# Mutating a minibinder against a Flavobacteriales DinB family protein

The starting design is an 83-residue minibinder with four helices, set against a DinB family protein from a Flavobacteriales bacterium. Every structure is modeled and every binding effect is a prediction, not a measurement.

Target sequence: MQPLVAYNVSVLEKIDQVLLQLSDEEMARPSDLLFGSSVGQHFRHILEFYECLLAHVREGSFSYDRRQRNLLIETEVTAARASAVRSISLLNELREDKVLAMESELPDTPDMSSQMTTLKRELAYLADHGVHHLAMIRIALEQELKHVSFPDHLGVAASTRNFRQR

Starting binder: GVELSEEAEELQEQILELIYNYPDFNDGEITAEEYVEELKELMQRLAAIVDPEEKELVRRQLKRKFFFYINDESFENLMLFLN

Predicted starting complex, target first:
Amino acid sequence: MQPLVAYNVSVLEKIDQVLLQLSDEEMARPSDLLFGSSVGQHFRHILEFYECLLAHVREGSFSYDRRQRNLLIETEVTAARASAVRSISLLNELREDKVLAMESELPDTPDMSSQMTTLKRELAYLADHGVHHLAMIRIALEQELKHVSFPDHLGVAASTRNFRQR
Amino acid sequence: GVELSEEAEELQEQILELIYNYPDFNDGEITAEEYVEELKELMQRLAAIVDPEEKELVRRQLKRKFFFYINDESFENLMLFLN
């Protein structure tokens, strides 16, 4: 449990370190490398998955498809940072694994499906999800903003990093 | 129900592989601009072989496959290349 919490906290801390270097305009700027979306929209995507899971741990059911959207997160650095800090705080309160029900949309019908998962499985999913989107953010920022300094291993999965060090 | 041709399914797999490997193109094999153009080309090829009912199925299937890899806004922008 704690190693997954620490890994997710490190993902959010790296997000915060990048956010500190951006203006609201730089958050909102469309990028061709992001298919016309902005880095802010990618940050919001990561942060809203964390908010969705962590807000529903006690209830025992959640849906990433029906997650609450807060568009201030994609355009206001302070809103995005507040979201990251809240999720870090909630992550640090987690102690034990728990069975959760996840509701998902289906490709062939408007109906939702429900499946059982665990908090540990979802924390592993969110870390991979965050790392993938951080890799996209890094690529866009490296080419478009020269002043941004990146934390070590931003957008590189722990498994990839361990393999490369062998 | 509606079933996609083998060619359409293969194009979807190629599109997914490009999206999954997005972080790795920085290893210097292609530029970011070349990556974006290849993805657009595959989307246009897929659009050319699917009819309107198939386009809606493709959109839902790609949304499920891409849910992890790209955000909603990027997904909707990519779907414009199908038209």
């Amino acid at each position: 449990m704690q190693p997954l919490v620490a890994y997710n906290v490190s993902v959010l801390e790296k997000i915060d370190q990048v956010l500190l270097q951006l203006s609201d305009e730089e958050m909102a700027r469309p990028s061709d490398l992001l298919f016309g979306s902005s880095v802010g929209q990618h940050f919001r995507h990561i942060l809203e998955f964390y908010e969705c899971l962590l807000a529903h741990v006690r209830e025992g059911s959640f849906s990433y498809d029906r997650r609450q959207r807060n568009l201030l997160i994609e355009t206001e650095v302070t809103a995005a940072r507040a979201s990251a800090v809240r999720s870090i705080s909630l992550l640090n309160e987690l102690r034990e694994d728990k069975v959760l029900a996840m509701e998902s949309e289906l490709p062939d019908t408007p109906d939702m499906s429900s499946q059982m998962t665990t908090l540990k499985r979802e924390l592993a999913y969110l870390a991979d999800h965050g790392v993938h989107h951080l890799a996209m953010i890094r690529i866009a920022l490296e080419q478009e903003l020269k002043h941004v300094s990146f934390p070590d291993h931003l957008g590189v999965a722990a498994s990839t990093r361990n393999f490369r060090q062998r | 129900g509606v079933e996609l041709s083998e060619e359409a399914e293969e194009l979807q797999e190629q599109i997914l592989e490009l999206i999954y490997n997005y972080p790795d193109f920085n290893d210097g094999e292609i530029t970011a601009e070349e990556y974006v153009e290849e993805l657009k080309e595959l989307m246009q090829r897929l659009a050319a072989i699917v009819d309107p009912e198939e386009k809606e199925l493709v959109r839902r299937q790609l949304k499920r496959k891409f849910f992890f890899y790209i955000n909603d806004e990027s997904f909707e922008n990519l779907m414009l290349f199908l038209n």

Binder helices 1, 2 and 4 surround the target's Leu33–Phe35 loop. Helix 3 and the following loop reach a cluster of target histidines, with salt bridges to either side. Each step mutates the parent sequence, the best binder so far, and is compared with it.

## Step 1: position 69

Serine in place of Tyr69 is inferior by the score. This helix 3 tyrosine touches target His132 and hydrogen-bonds to it through the backbone. The mutant cannot be placed reliably, so the ring may steady this particular parent sequence, which is kept.

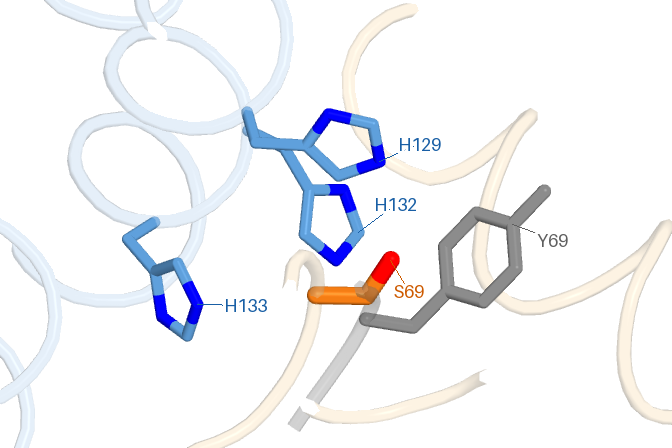
Serine in place of Tyr69 near target His129, His132 and His133, with the old side chain gray, the new orange and the target blue. Each close-up shows one of several predicted models, with close polar atoms joined by dashes; the text counts only contacts that most of the models share.

## Step 2: positions 39, 67, 72

Alanine in place of Leu39, leucine in place of Phe67 and glutamate in place of Asp72 leave the score about level and are not adopted. Ala39 in helix 2 still meets target Phe35, and Glu72 in helix 4 keeps the salt bridges to target Arg67 and Arg69. In helix 3, Leu67 trades contacts with target Phe49, Tyr64 and Asp65 for a backbone hydrogen bond to His45.

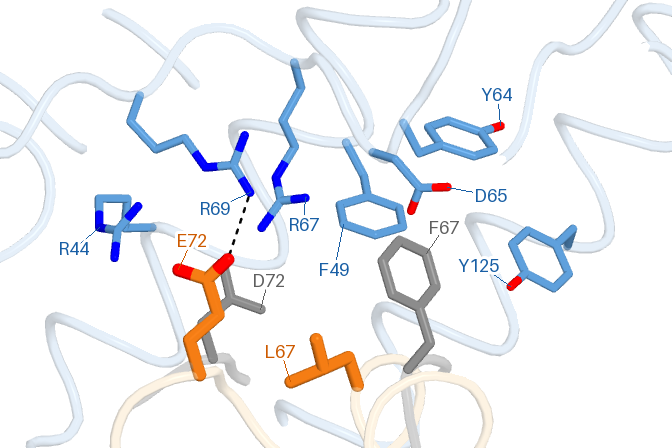
Leucine and glutamate in place of Phe67 and Asp72, near target Phe49, Tyr64, Arg67 and Arg69.

## Step 3: positions 23, 39, 71

Leucine in place of Pro23, with methionine in place of both Leu39 and Asn71, is predicted to weaken binding. Originally, helix 1's Pro23 meets target His132 and Ala135, and the loop's Asn71 meets target His42 and His45. Longer side chains may fit poorly, but the rejected mutant's pose is too uncertain to tell.

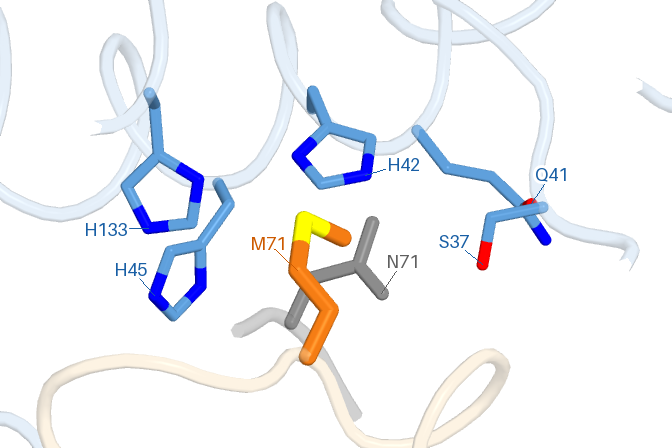
Methionine in place of Asn71, near target Gln41, His42 and His45.

## Step 4: positions 57, 73

With isoleucine in place of Leu57 and serine in place of Glu73, the modelled interface deteriorates. Leu57 in helix 3 only grazes target Asp108, while Glu73 in helix 4 pairs with target Arg44. No dependable pose emerges, perhaps because serine cannot supply that charge. Both mutations are dropped.

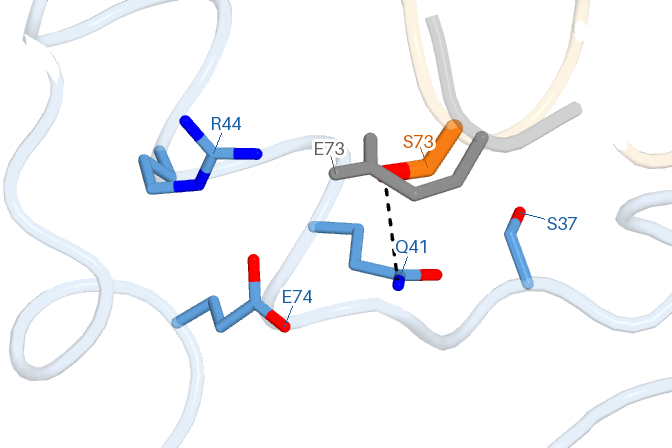
Serine in place of Glu73, near target Gln41, Arg44 and Glu74.

## Step 5: positions 22, 25, 60

Alanine in place of Tyr22, with leucine in place of both Phe25 and Arg60, scores as inferior. The helix 1 aromatics cover target Ile139, and Tyr22 also hydrogen-bonds to the target's Leu33 backbone, as helix 3's Arg60 does to Pro107. Losing these together may explain why the discarded mutant has no trustworthy placement.

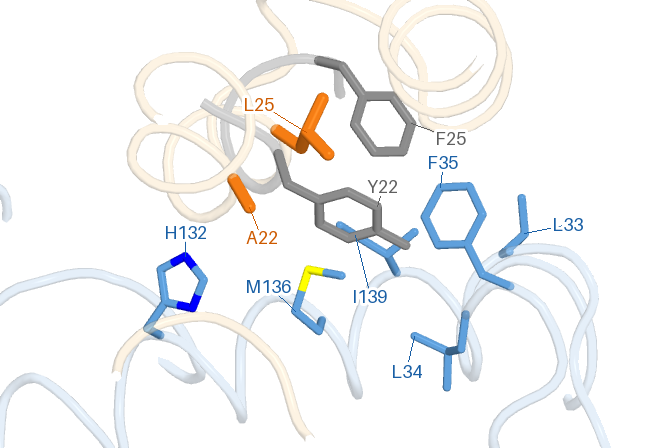
Alanine and leucine in place of Tyr22 and Phe25, near target Leu33, Met136 and Ile139.

## Step 6: position 71

Threonine in place of Asn71 is predicted to strengthen binding. It retains target His42 and His45 and adds Gln41, while binder Ile70 gains a backbone hydrogen bond to His45. The branched side chain may settle the loop into a closer fit. This becomes the parent sequence.

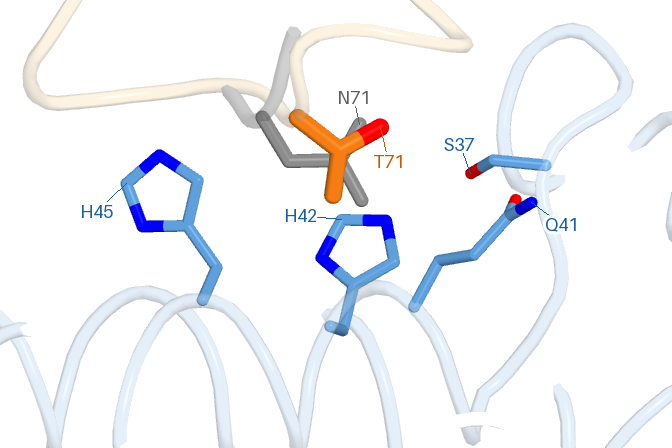
Threonine in place of Asn71, near target Gln41, His42 and His45.

## Step 7: positions 32, 74

The modelled interface improves with proline in place of Ala32 and alanine in place of Ser74. In helix 2, position 32 shifts its contact from target Leu33 to Ile139. In helix 4, Ala74 gives up hydrogen bonds to target Leu34 and Ser37 but still touches Phe35. Nonpolar contact may outweigh those bonds, and both mutations carry forward.

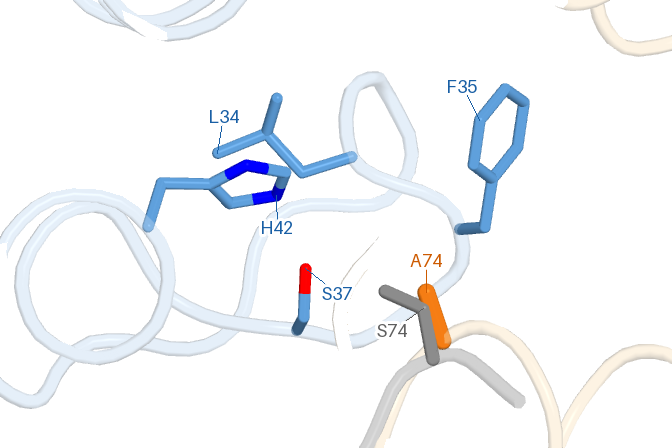
Alanine in place of Ser74, near target Leu34, Phe35 and Ser37.

## Step 8: positions 24, 33, 39

Alanine in place of Asp24, aspartate in place of Glu33 and lysine in place of Leu39 are far inferior by the score. Asp24 in helix 1 has no lasting contact, and Glu33 in helix 2 touches target Leu33. The rejected mutant's pose is unresolved, though a charged lysine against target Phe35 is a plausible cause.

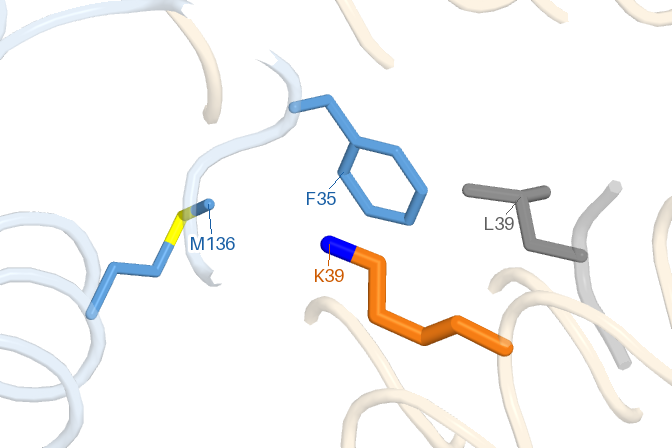
Lysine in place of Leu39, near target Phe35 and Met136.

## Step 9: position 20

Aspartate in place of Tyr20 weakens predicted binding and is dropped. Either residue, in helix 1, merely brushes target His132. Helix 2 gains contacts with target Gln143 and Phe35 and loses one with Leu33, which does not clearly explain the result.

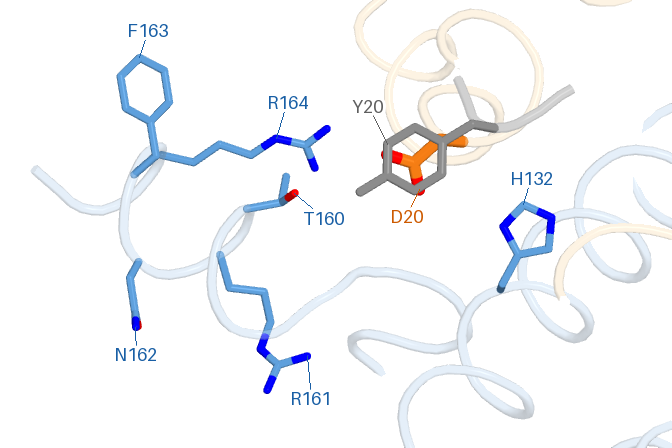
Aspartate in place of Tyr20, near target His132 and Thr160–Arg164.

## Step 10: positions 20, 64, 72

Given glutamine in place of Tyr20, serine in place of Arg64 and glutamate in place of Asp72, the modelled interface deteriorates. Gln20 remains peripheral, and Glu72 preserves the bridge to target Arg69. Ser64 in helix 3 loses the salt bridge to target Asp65 and the hydrogen bond to Glu105's backbone, a likely cost. The parent sequence stays.

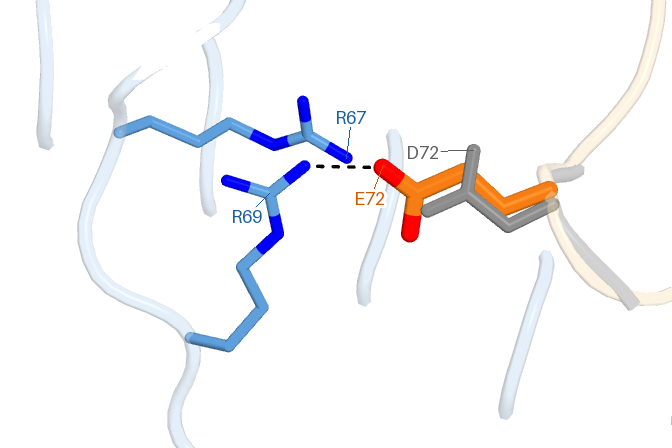
Glutamate in place of Asp72, near target Arg67 and Arg69.

## Step 11: positions 26, 39, 69

Valine in place of both Asn26 and Leu39, with serine in place of Tyr69, is superior by the score and is adopted. Val26 gives helix 1 a hydrophobic contact with target Ile139, although binder Phe25 loses its own. Val39 still meets target Phe35. Ser69, unfavorable alone in step 1, keeps the backbone bond to target His132, so its effect probably depends on the surrounding sequence.

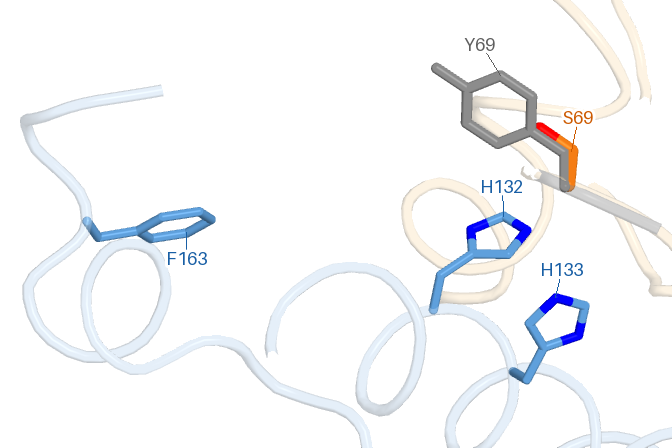
Serine in place of Tyr69, near target His132, His133 and Phe163.

## Step 12: positions 39, 71

Restoring leucine in place of Val39 and asparagine in place of Thr71 is predicted to weaken binding greatly. Leu39 still touches target Phe35, and Asn71 adds a hydrogen bond to target His42, but binder Glu33, Val36 and Arg64 lose contacts. The result agrees with step 6's preference for threonine, and neither reversion is kept.

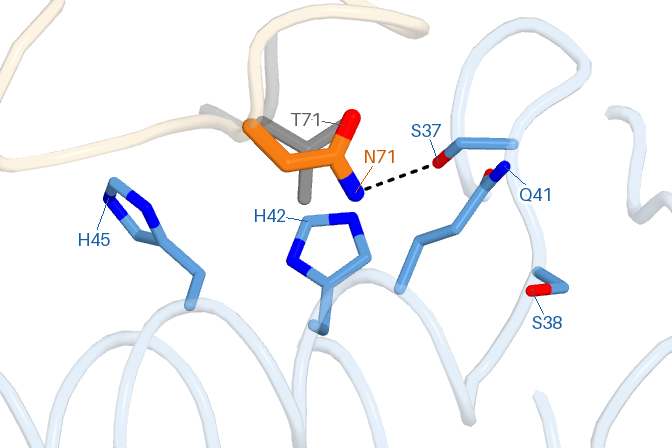
Asparagine in place of Thr71, near target Ser37, Gln41, His42 and His45.

## Step 13: positions 39, 69, 70

With isoleucine in place of Val39, tyrosine in place of Ser69 and glutamine in place of Ile70, the modelled interface deteriorates sharply. Ile39 keeps target Phe35, and Tyr69 leans against target His132. Gln70 loses the backbone bond to target His45 and sets a polar amide against Phe35 and Met136, probably a mismatch. Binder Arg64 also loses its salt bridge. All are discarded.

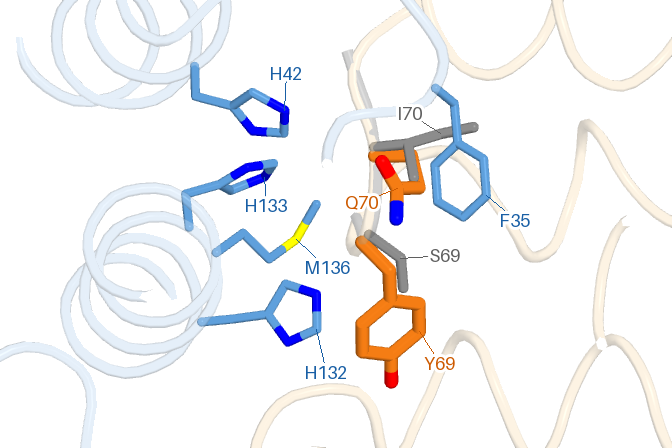
Glutamine and tyrosine in place of Ile70 and Ser69, near target Phe35, His132 and Met136.

## Step 14: positions 60, 74

Glutamine in place of Arg60 and leucine in place of Ala74 score as far inferior, and the parent sequence stands. Leu74 makes fuller contact with target Leu34 and Phe35, but Gln60 loses target Pro107, and binder Arg64 separates from target Asp65. Either the shorter glutamine or the bulkier leucine could be unseating helix 3.

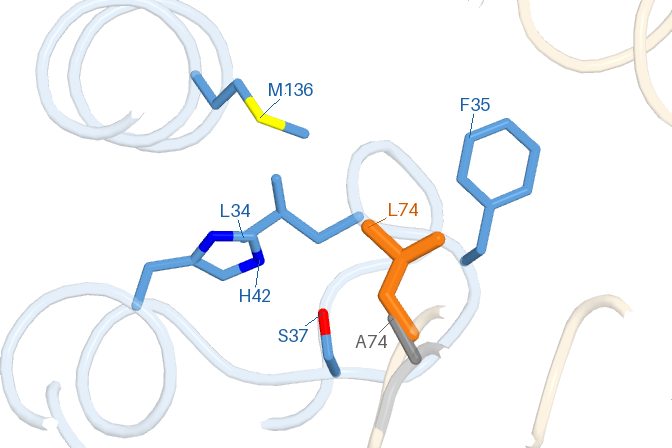
Leucine in place of Ala74, near target Leu34, Phe35 and Ser37.

## Step 15: positions 60, 68, 78

Predicted binding weakens greatly with histidine in place of Arg60, threonine in place of Phe68 and phenylalanine in place of Leu78. Helix 4's Leu78 only skims target Phe35, whereas helix 3's Phe68 nestles among target Tyr125, Asp128, His129 and His132. Threonine probably cannot fill that space, though the rejected mutant yields no credible pose to check.

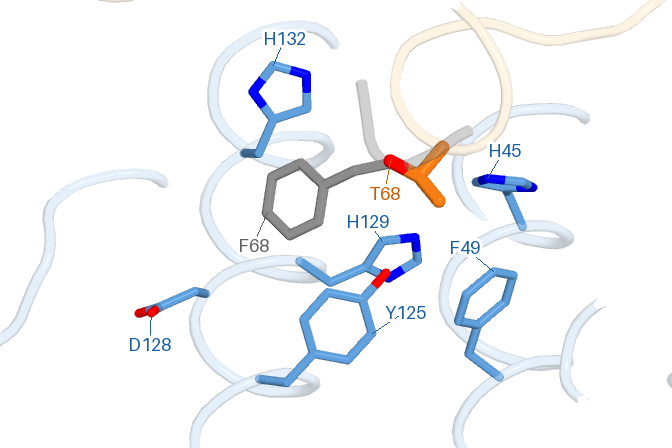
Threonine in place of Phe68, near target Tyr125, Asp128, His129 and His132.

## Step 16: positions 24, 33, 70

Glutamate in place of Asp24, glutamine in place of Glu33 and leucine in place of Ile70 improve the modelled interface. Glu24 has no stable contact, and Gln33 still touches target Leu33. Leu70 keeps the backbone bond to target His45 and adds a hydrophobic contact with Phe35, a plausible source of the gain. All carry forward.

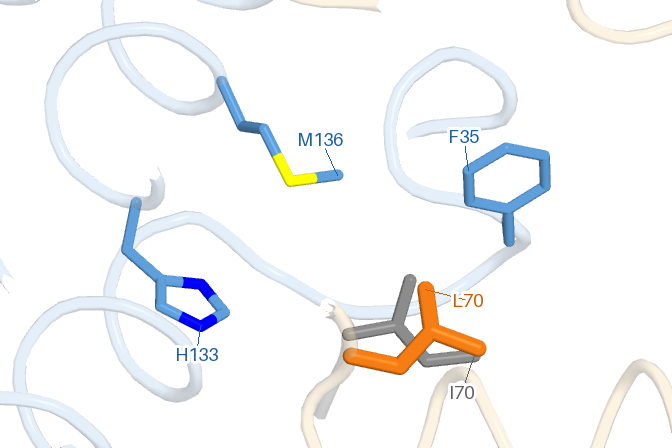
Leucine in place of Ile70, near target Phe35, His133 and Met136.

## Step 17: positions 9, 23, 64

Glutamine in place of Glu9, valine in place of Pro23 and histidine in place of Arg64 are inferior by the score and are dropped. Position 9 in helix 1 remains out of contact. Val23 keeps target Ala135 but loses His132. His64, shorter and mostly uncharged, keeps target Pro107 but loses Asp65 and Glu105, which may account for the decline.

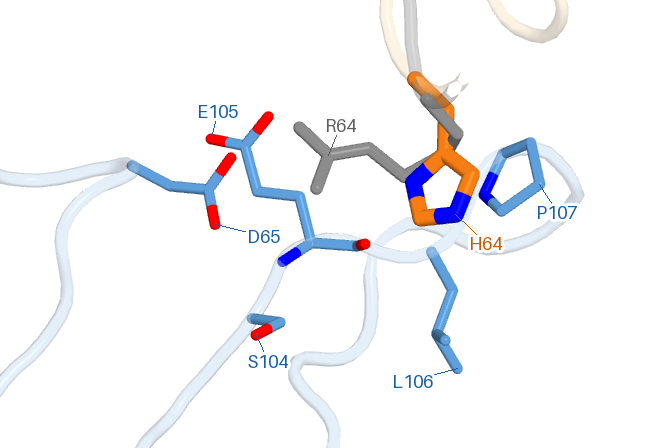
Histidine in place of Arg64, near target Asp65, Glu105 and Pro107.

## Final design and the target's preferences

The best design comes from step 16 and includes the mutations of steps 6, 7 and 11. It is far superior to the start by the score, with a confidently predicted interface.

Final binder: GVELSEEAEELQEQILELIYNYPEFVDGEITPQEYVEEVKELMQRLAAIVDPEEKELVRRQLKRKFFFSLTDEAFENLMLFLN

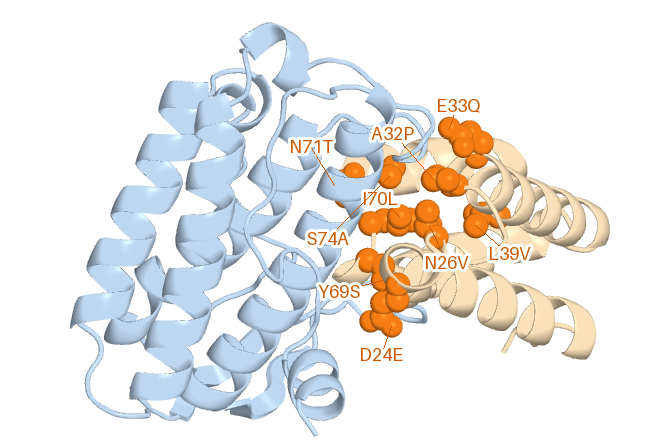
The final complex, with the target pale blue, the binder pale orange and side chains differing from the start as orange spheres.

The predictions favor a nonpolar surface around target Phe35 and Ile139, supplied by binder Tyr22, Val26, Pro32, Val36, Val39, Leu70 and Leu78. Among the target histidines, they favor aromatic Phe68 and compact Thr71, with backbone hydrogen bonds from positions 68–70. Binder Phe67 covers target Phe49 and Tyr64, though a variant carrying leucine there scores similarly.

At the edges, the models favor long basic side chains at binder positions 60 and 64, facing target Asp65 and the Glu105–Pro107 loop. They also favor acids at 72 and 73, facing target Arg67, Arg69 and Arg44.

The predictions argue against charge at 39, a polar side chain at 70, bulk at 74, aspartate at 20, and shortening Phe68 or either arginine. Apart from the single mutations at 20, 69 and 71, these preferences are inferred from grouped changes and remain tentative.